# Fitting a nanobody to an iron-sulfur cluster assembly accessory protein

A binder for this site on a Bacteroidota iron-sulfur cluster assembly accessory protein faced a mixed chemical problem. The target's strands offered backbone hydrogen bonds and greasy side chains, but charged residues lay among them, and burying a charge without a partner is costly.

Target sequence: MLLKPVSITTTAIAAIKEIMSSKEIPDDYGLRIGLENMGASCGSTQYVLGFDKKADNDLAYEVDEVPVYIKKSEVLHVTGLKLDHITKGEVSGFSFEKEDN

Starting nanobody (VHH): QVQLVESGGGSVQAGGSLRLSCAASGRTVSDLNIAWFRQAPGKERENVAVIRWLFISPYYAESVKGRFTISRDNAKNTVYLQMNSLKPEDTAVYYCAATESPRPYVSRPEDYDYWGQGTQVTVSS

Backbone model:
């Protein structure tokens, strides 16, 4: 039974909490991890990250008291991802990597 | 309250290059999701490239990967689209769009609150 399909690093969860405070994300929102297609007809699938309310069709769990929501239909596609927050020079941001273990 | 002004469009022969600029005011570009969209005559507006404030890496439509590069200059509060190896199929009006929303989705025009006026790019064979 996969209880937490996407792992989130210590640096990523700290950055998420800081963003939730500084952007005043509503208390009933959690972290949305999912997929979307880019473009109209020939778009590529990409991972998405943002803040959203829980929906009835979500798998929900917590990482260090942050709610995480993933559409049940997308769980298999994101299982095994690791969410990290990295810095390259003066640029920082989140990235997903597949855990190849 | 966010204003976007595009520049850099024009005519170029196939194989050529252009750099589009999107100068923003009202908010810092590092706090925005910013995308380039394009619309050719008779076609729907399509996403070309996105730079997301949450992610370190930009995202590109498959049709432009390897040819176009979106970048951000925080000091000038400006986002660029460097377009190389241009093809006649790239002919379109190019729009800069932005949102300050923390929403997870960024691929559709409806995901964006602010739009520039558009700049014409014409690629002749």
């Amino acid at each position: 039974m996969l209880l937490k399909p996407v792992s989130i690093t210590t640096t990523a969860i700290a950055a998420i909490k800081e963003i939730m405070s500084s952007k005043e994300i509503p208390d009933d929102y959690g972290l949305r991890i999912g997929l979307e297609n880019m473009g109209a007809s020939c778009g590529s699938t990409q991972y998405v990250l943002g803040f959203d309310k829980k929906a009835d069709n979500d798998l929900a769990y917590e990482v260090d008291e942050v709610p995480v929501y993933i559409k049940k239909s997308e769980v298999l596609h994101v299982t095994g991802l690791k969410l990290d927050h990295i810095t390259k020079g003066e640029v920082s941001g989140f990235s997903f990597e597949k855990e190849d273990n | 309250q966010v204003q976007l002004v595009e520049s850099g469009g024009g005519s170029v022969q196939a194989g050529g290059s252009l750099r589009l600029s999107c100068a923003a005011s009202g908010r810092t570009v590092s706090d925005l999701n910013i995308a380039w969209f394009r619309q050719a005559p008779g076609k729907e507006r399509e996403n070309v490239a996105v730079i997301r404030w949450l992610f370190i890496s930009p995202y590109y439509a498959e049709s432009v990967k390897g040819r176009f590069t979106i970048s951000r200059d925080n000091a000038k509060n400006t986002v660029y689209l460097q377009m190389n190896s241009l093809k006649p199929e790239d002919t379109a009006v190019y729009y800069c769009a932005a949102t300050e929303s923390p929403r997870p989705y960024v691929s559709r025009p409806e995901d964006y609150d602010y739009w520039g006026q558009g700049t014409q790019v014409t690629v002749s064979s």

Numbering runs sequentially along each chain, rather than by an antibody scheme. All structures and effects on binding came from a prediction model, so they are presumably reasonable guesses, but none was measured.

The nanobody engaged the target mainly through its CDR2 and CDR3 loops. Each design introduced substitutions into the incumbent, the best nanobody so far, and was compared with it.

## Design 1: proline 104 to phenylalanine

Pro104, in CDR3, rested on the target's Arg32, Val48, Leu49 and Gly50. With phenylalanine there, the nanobody was predicted to bind far worse.

The new ring touched the same residues, but nearby Pro102 lost its backbone hydrogen bond to target Phe51 and its packing on target Ile25. Replacing the rigid proline may have disturbed the loop.

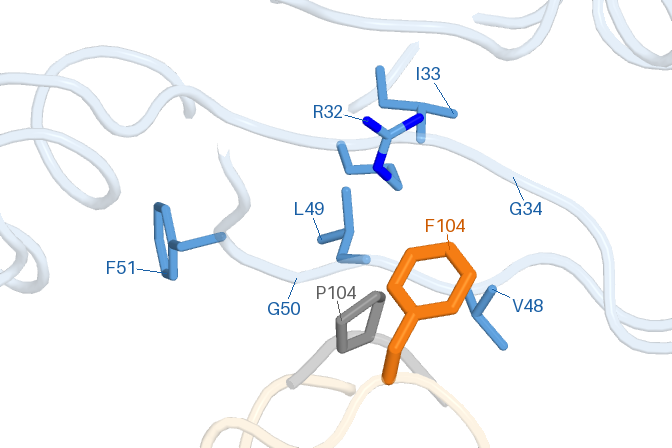
Proline 104 to phenylalanine near target Arg32, Val48, Leu49 and Gly50, with the old side chain gray, the new one orange and target residues blue. The close-ups each come from a single predicted structure, whose polar contacts are dashed; some don't hold up in repeat predictions, and the text doesn't count them.

## Design 2: phenylalanine 55 to methionine, proline 104 to tryptophan

Phe55, in CDR2, lay against target Val48, Leu49, Phe94 and Phe96, while Pro104 covered the patch around target Arg32. This design scored level with the incumbent and was not kept.

Met55 gave up target Val48, Trp104 gave up target Gly50, and the nanobody's Arg52 traded a hydrogen bond to target Tyr47 for a salt bridge with target Glu36. Gains and losses perhaps cancelled. A large ring at 104 was evidently tolerable in this pairing.

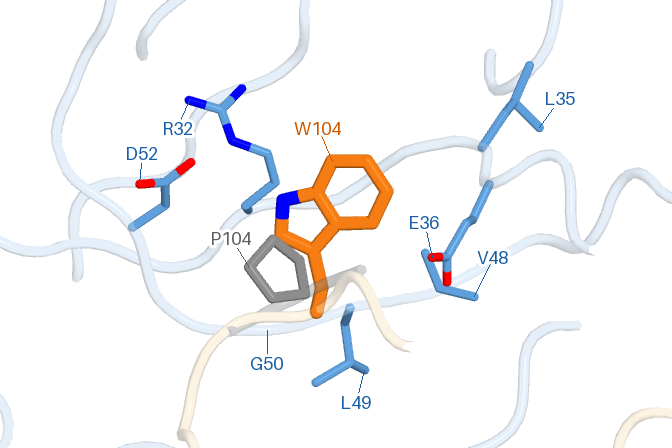
Proline 104 to tryptophan near target Arg32, Val48 and Leu49.

## Design 3: serine 57 to asparagine, proline 102 to tyrosine

Ser57, in CDR2, had no lasting target contact. Pro102, in CDR3, touched target Ile25 and made a backbone hydrogen bond with target Phe51. Computed binding went up, and both substitutions entered the incumbent.

Tyr102 kept the proline's contacts, and Asn57 still found no steady partner. The benefit may have been indirect, as the nanobody's Ser101 gained a hydrogen bond to target Lys23 and its Tyr105 reached target Arg32. Neither substitution could be credited alone.

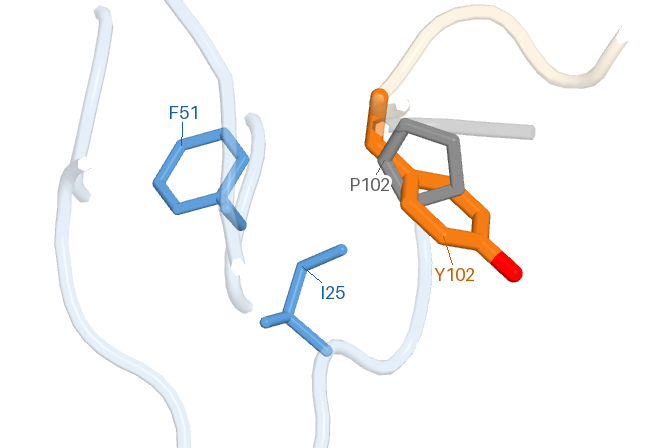
Proline 102 to tyrosine beside target Ile25 and Phe51.

## Design 4: aspartate 31 to phenylalanine, serine 101 to valine

Asp31, in CDR1, only grazed target Lys23, to which Ser101 of CDR3 was hydrogen-bonded. The pair of substitutions was predicted to destabilize the complex.

Phe31 leaned on the lysine, but Val101 lost steady contact. Removing both an acid and a hydroxyl probably left the lysine's charge poorly served.

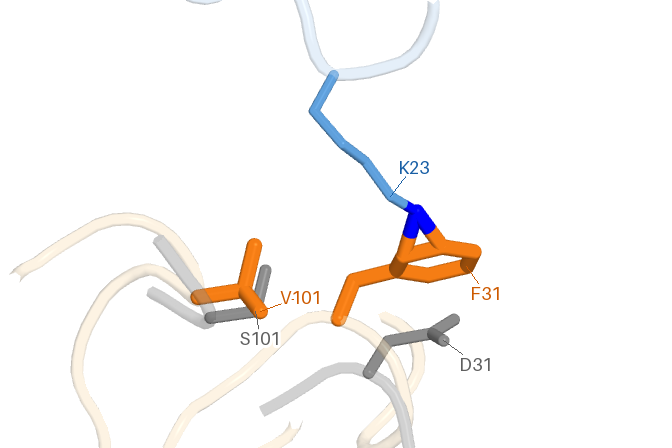
Aspartate 31 to phenylalanine and serine 101 to valine around target Lys23.

## Design 5: aspartate 31 to serine, valine 106 to phenylalanine

Asp31 sat at the margin of target Lys23, and the backbone of Val106, in CDR3, hydrogen-bonded to target Glu36. The design scored below the incumbent.

Ser31 remained marginal. Phe106 spread over target Glu36, Met38, Gln46 and Val48, but the backbone bond vanished, and the nanobody's Asn47 and Val50 left target Met38. The ring may have displaced more useful contacts than it supplied.

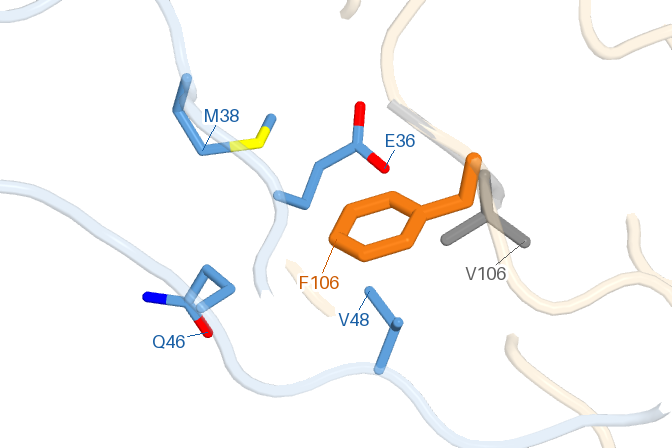
Valine 106 to phenylalanine among target Glu36, Met38, Gln46 and Val48.

## Design 6: isoleucine 56 to glutamate, valine 106 to methionine

Ile56, in CDR2, nestled against target Ile86, Lys88, Ser92 and Gly93, while Val106 bonded to target Glu36. Computed binding went down.

Met106 preserved the backbone bond, whereas Glu56 merely brushed the patch and formed no salt bridge with target Lys88. Lost hydrophobic packing was the likelier cause, though the methionine could have contributed.

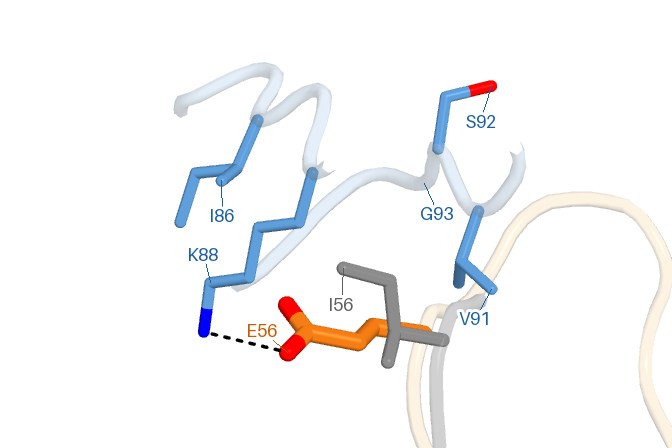
Isoleucine 56 to glutamate near target Ile86, Lys88, Ser92 and Gly93.

## Design 7: tyrosine 102 to proline, tyrosine 105 to arginine

In CDR3, Tyr102 contacted target Ile25 and Phe51, and Tyr105 lay across target Arg32, Glu36 and Val48. The design scored far below the incumbent.

Pro102 retained the backbone bond to target Phe51. Arg105 formed a salt bridge with target Glu36 but left Arg32 and Val48, and the nanobody's Ser101 released target Lys23. An exposed ion pair may have been poor compensation, although the two substitutions could not be separated here.

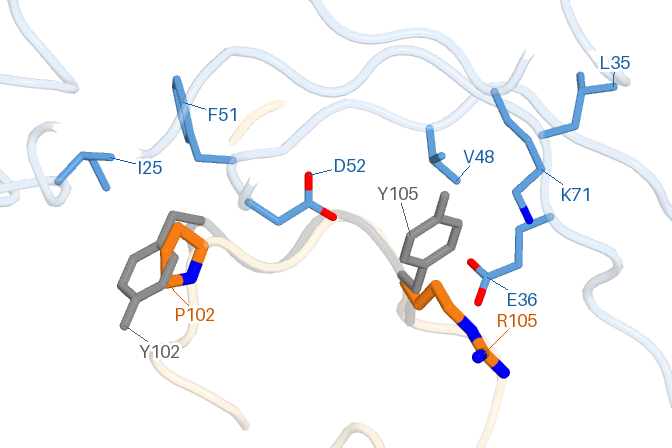
Tyrosine 105 to arginine and tyrosine 102 to proline near target Glu36, Val48, Ile25 and Phe51.

## Design 8: tyrosine 105 to isoleucine

This time Tyr105, with its contacts to target Arg32, Glu36 and Val48, changed alone. Isoleucine was predicted to destabilize the complex severely.

Ile105 still touched target Glu36 and Val48 but missed Arg32, and the Ser101 bond to target Lys23 disappeared again. A branched, wholly nonpolar side chain may have fitted this partly charged surface badly.

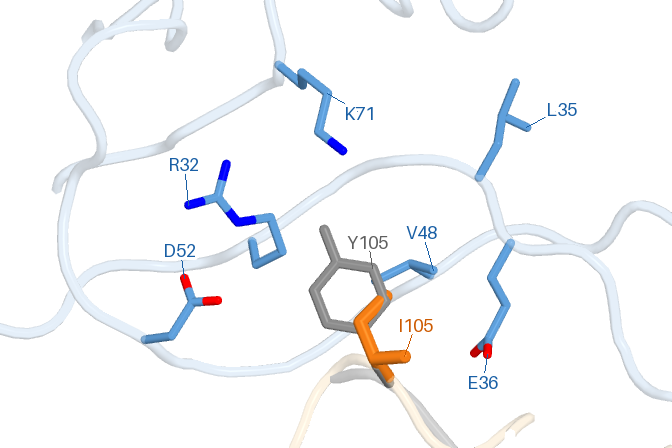
Tyrosine 105 to isoleucine near target Arg32, Glu36 and Val48.

## Design 9: phenylalanine 55 to leucine, aspartate 111 to tyrosine

Phe55 sat on target Leu49, Phe94 and Phe96, and Asp111 of CDR3 lay close to the similarly charged target Glu36. The design was predicted to bind better, so both substitutions were carried forward.

Leu55 held the same hydrophobic partners, and Tyr111 only skimmed the glutamate. The nanobody's Ile56 also regained a backbone hydrogen bond with target Phe94. Relief of charge repulsion was a plausible reason, as was a better fit by leucine.

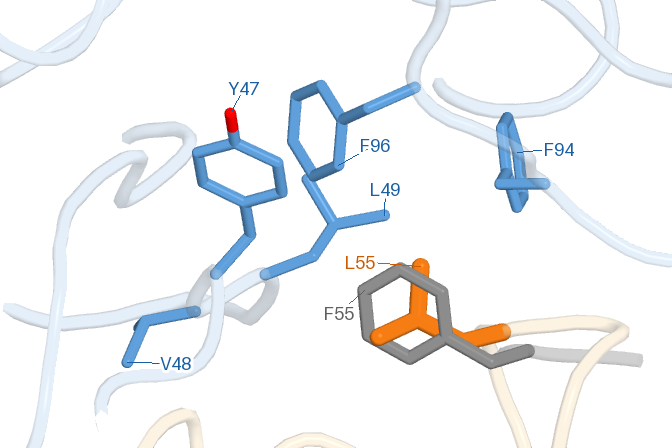
Phenylalanine 55 to leucine beside target Leu49, Phe94 and Phe96.

## Design 10: leucine 55 to tryptophan

Leu55 occupied the patch formed by target Leu49, Phe94 and Phe96. With tryptophan in its place, computed binding fell.

Trp55 kept those partners and added target Tyr47, Val48 and Ser95, so lost contacts could not explain the result. Its broad, rigid ring was possibly too bulky to settle comfortably.

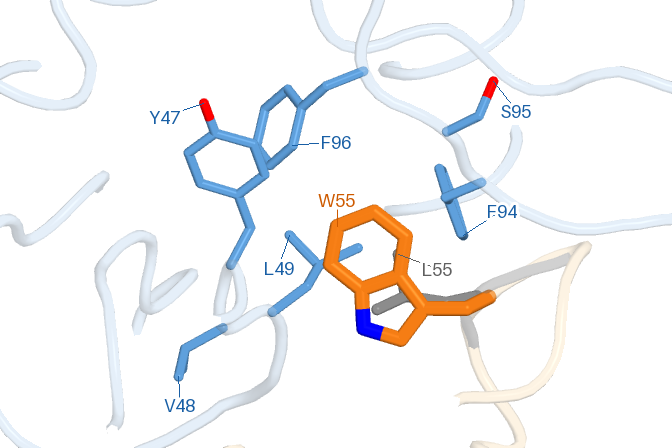
Leucine 55 to tryptophan among target Tyr47, Leu49, Phe94 and Phe96.

## Design 11: tyrosine 102 to phenylalanine, proline 104 to tyrosine

Tyr102 touched target Ile25 and bonded to the target's Phe51 backbone, while Pro104 met target Arg32, Gly50 and Asp52. Predicted binding was essentially unchanged, and the incumbent stayed.

Phe102 lost the backbone bond, but Tyr104 hydrogen-bonded to target Asp52, and the nanobody's Tyr105 to target Lys71. The new polar contacts may have offset the loss.

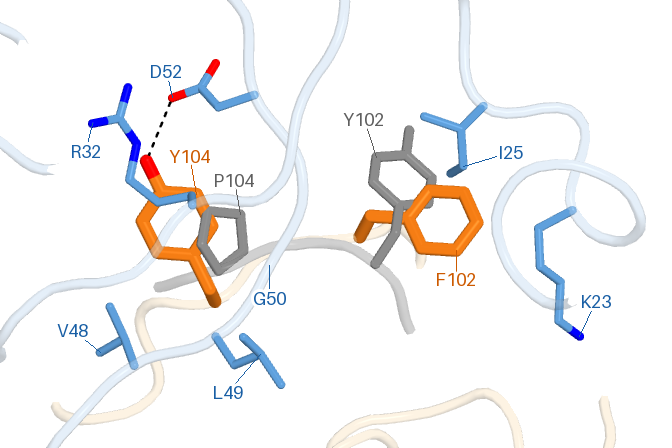
Proline 104 to tyrosine and tyrosine 102 to phenylalanine near target Arg32, Asp52 and Ile25.

## Design 12: proline 104 to lysine, valine 106 to tryptophan

Pro104 adjoined target Arg32, Gly50 and Asp52, and Val106 bonded to target Glu36 while touching target Met38. Together the substitutions were predicted to weaken binding.

Lys104 placed a positive charge beside target Arg32, a likely source of repulsion. Trp106 added a hydrogen bond to target Glu36 but left Met38, and may have shared the blame.

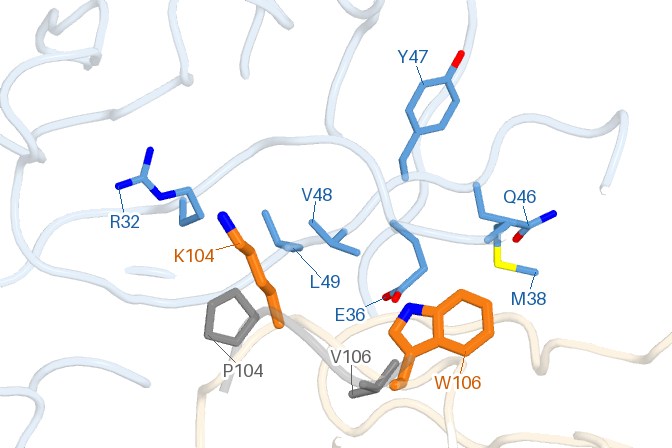
Proline 104 to lysine and valine 106 to tryptophan near target Arg32, Glu36, Met38 and Gln46.

## Design 13: tyrosine 59 to aspartate

Tyr59, in CDR2, rested on target Met38 and Gln46. The aspartate design scored about the same as the incumbent and was set aside.

Asp59 touched both residues. The nanobody's Glu62 gained a hydrogen bond to target Ser44, while its Val106 and Ser107 left target Met38. This position apparently did not need a ring.

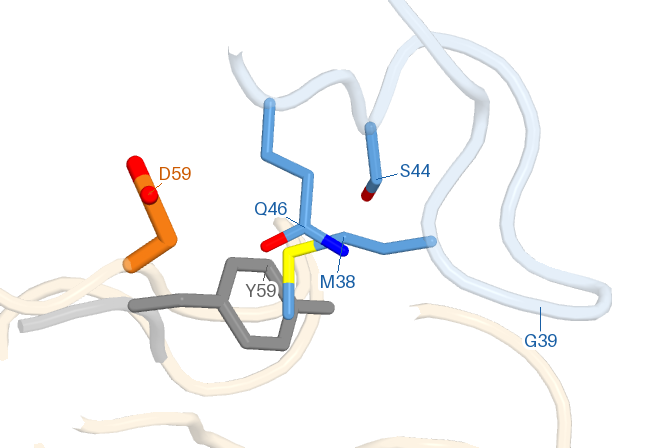
Tyrosine 59 to aspartate near target Met38, Ser44 and Gln46.

## Design 14: leucine 55 to arginine, tyrosine 105 to glycine

Leu55 contacted target Leu49, Phe94 and Phe96, and Tyr105 now lay on target Glu36 and Val48. Computed binding held roughly steady, and neither substitution was kept.

Arg55 preserved the packing, presumably through its flexible hydrocarbon stem, and hydrogen-bonded to the target backbone at Tyr47 and Phe94. Gly105 made almost no contact. Either the arginine compensated, or having no side chain at 105 cost less than having an ill-fitting one.

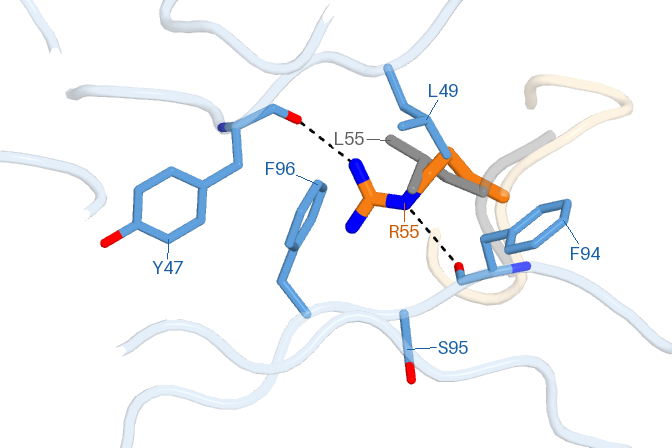
Leucine 55 to arginine among target Tyr47, Leu49, Phe94 and Phe96.

## Design 15: tyrosine 102 to proline

Tyr102 packed against target Ile25 and shared a backbone hydrogen bond with target Phe51. Restoring the original proline was predicted to stabilize the complex, and this design became the incumbent.

Pro102 kept the bond and settled against target Tyr29 and Phe51, while the nanobody's Arg103 formed a salt bridge with target Asp52. Proline may have set the loop favorably in this background. The result cast suspicion on Arg105 in design 7, and suggested that design 3 owed its gain to Asn57 or that the preference at 102 depended on context.

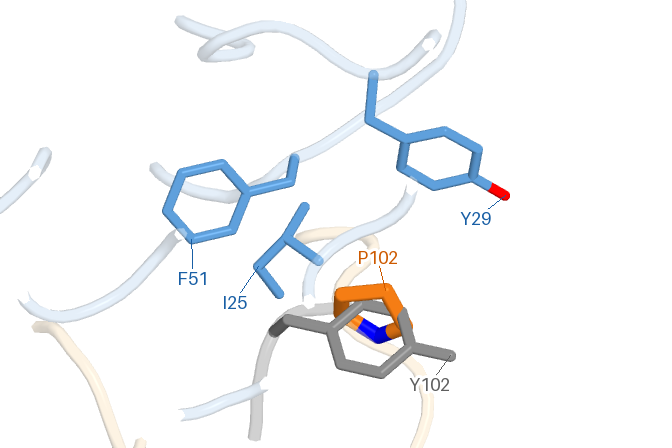
Tyrosine 102 to proline near target Ile25, Tyr29 and Phe51.

## Design 16: leucine 54 to phenylalanine, proline 104 to leucine

Leu54, in CDR2, touched target Leu49, Phe51 and Phe94, with a backbone hydrogen bond to Phe94. Pro104 covered target Arg32, Val48, Leu49 and Gly50. Computed binding dropped sharply.

Phe54 kept the bond but lost target Phe51, and Leu104 lost target Leu49. The nanobody's Arg52, Trp53 and Leu55 each shed a contact too, suggesting that one or both substitutions unseated CDR2.

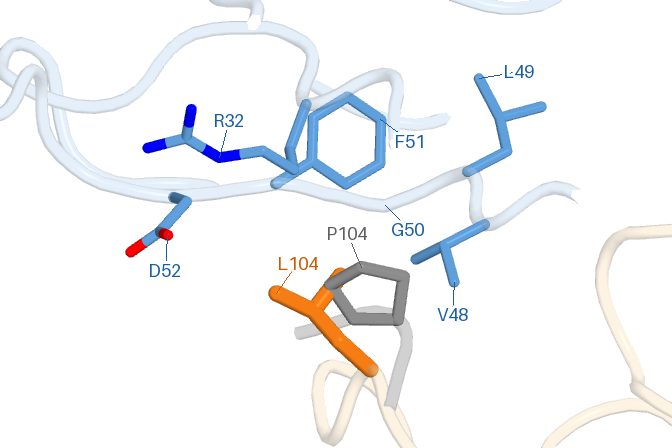
Proline 104 to leucine near target Arg32, Val48, Leu49 and Gly50.

## Design 17: serine 107 to aspartate

Ser107, in CDR3, hydrogen-bonded to target Glu36 through both backbone and side chain, and touched target Met38. Aspartate was predicted to bind worse.

Asp107 retained the backbone bond but lost the side-chain one. Replacing a hydroxyl donor with an acid beside the glutamate probably turned attraction into repulsion.

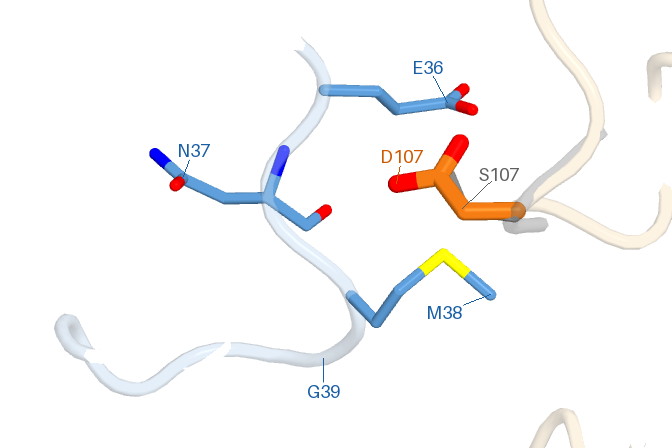
Serine 107 to aspartate beside target Glu36, Asn37 and Met38.

## The resulting nanobody

Design 15 was the overall best, predicted to bind far better than the start and modelled with a confident interface. It carried phenylalanine 55 to leucine, serine 57 to asparagine and aspartate 111 to tyrosine, none of which was tested alone.

Final sequence: QVQLVESGGGSVQAGGSLRLSCAASGRTVSDLNIAWFRQAPGKERENVAVIRWLLINPYYAESVKGRFTISRDNAKNTVYLQMNSLKPEDTAVYYCAATESPRPYVSRPEYYDYWGQGTQVTVSS

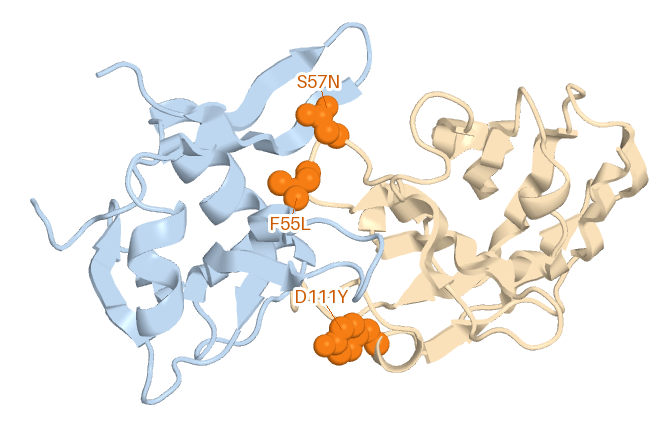
The whole final complex, with the target pale blue, the nanobody pale orange and side chains that differ from the start as orange spheres.

## What the predictions favored

In CDR2, the predictions favored hydrophobic side chains of moderate size. Leu54 and Leu55 covered the target's Leu49 and Phe94 patch, Ile56 lay by target Ile86 and Lys88, and backbone bonds tied the loop to target Phe94. Trp53 met target Ile19, Lys23 and Phe51 but was never varied. Position 55 accepted methionine or arginine in paired designs, and position 59 tolerated aspartate.

In CDR3, they favored Pro102 against target Phe51, with Arg103 paired to target Asp52. No replacement improved on Pro104, Tyr105 or Val106, although tryptophan or tyrosine at 104 and glycine at 105 broke even in combinations. Target Glu36 was best served by backbone bonds, a hydroxyl at 107 and, plausibly, a neutral residue at 111. Target Lys23 seemed to suit a polar partner such as Asp31.

The clearest substitutions to avoid, each tested alone, were phenylalanine at 104, isoleucine at 105, tryptophan at 55 and aspartate at 107. Paired designs also argued against an acid at 56, a positive charge at 104 or 105, and larger residues at 54 or 106. Touching more of this target did not by itself improve predicted binding.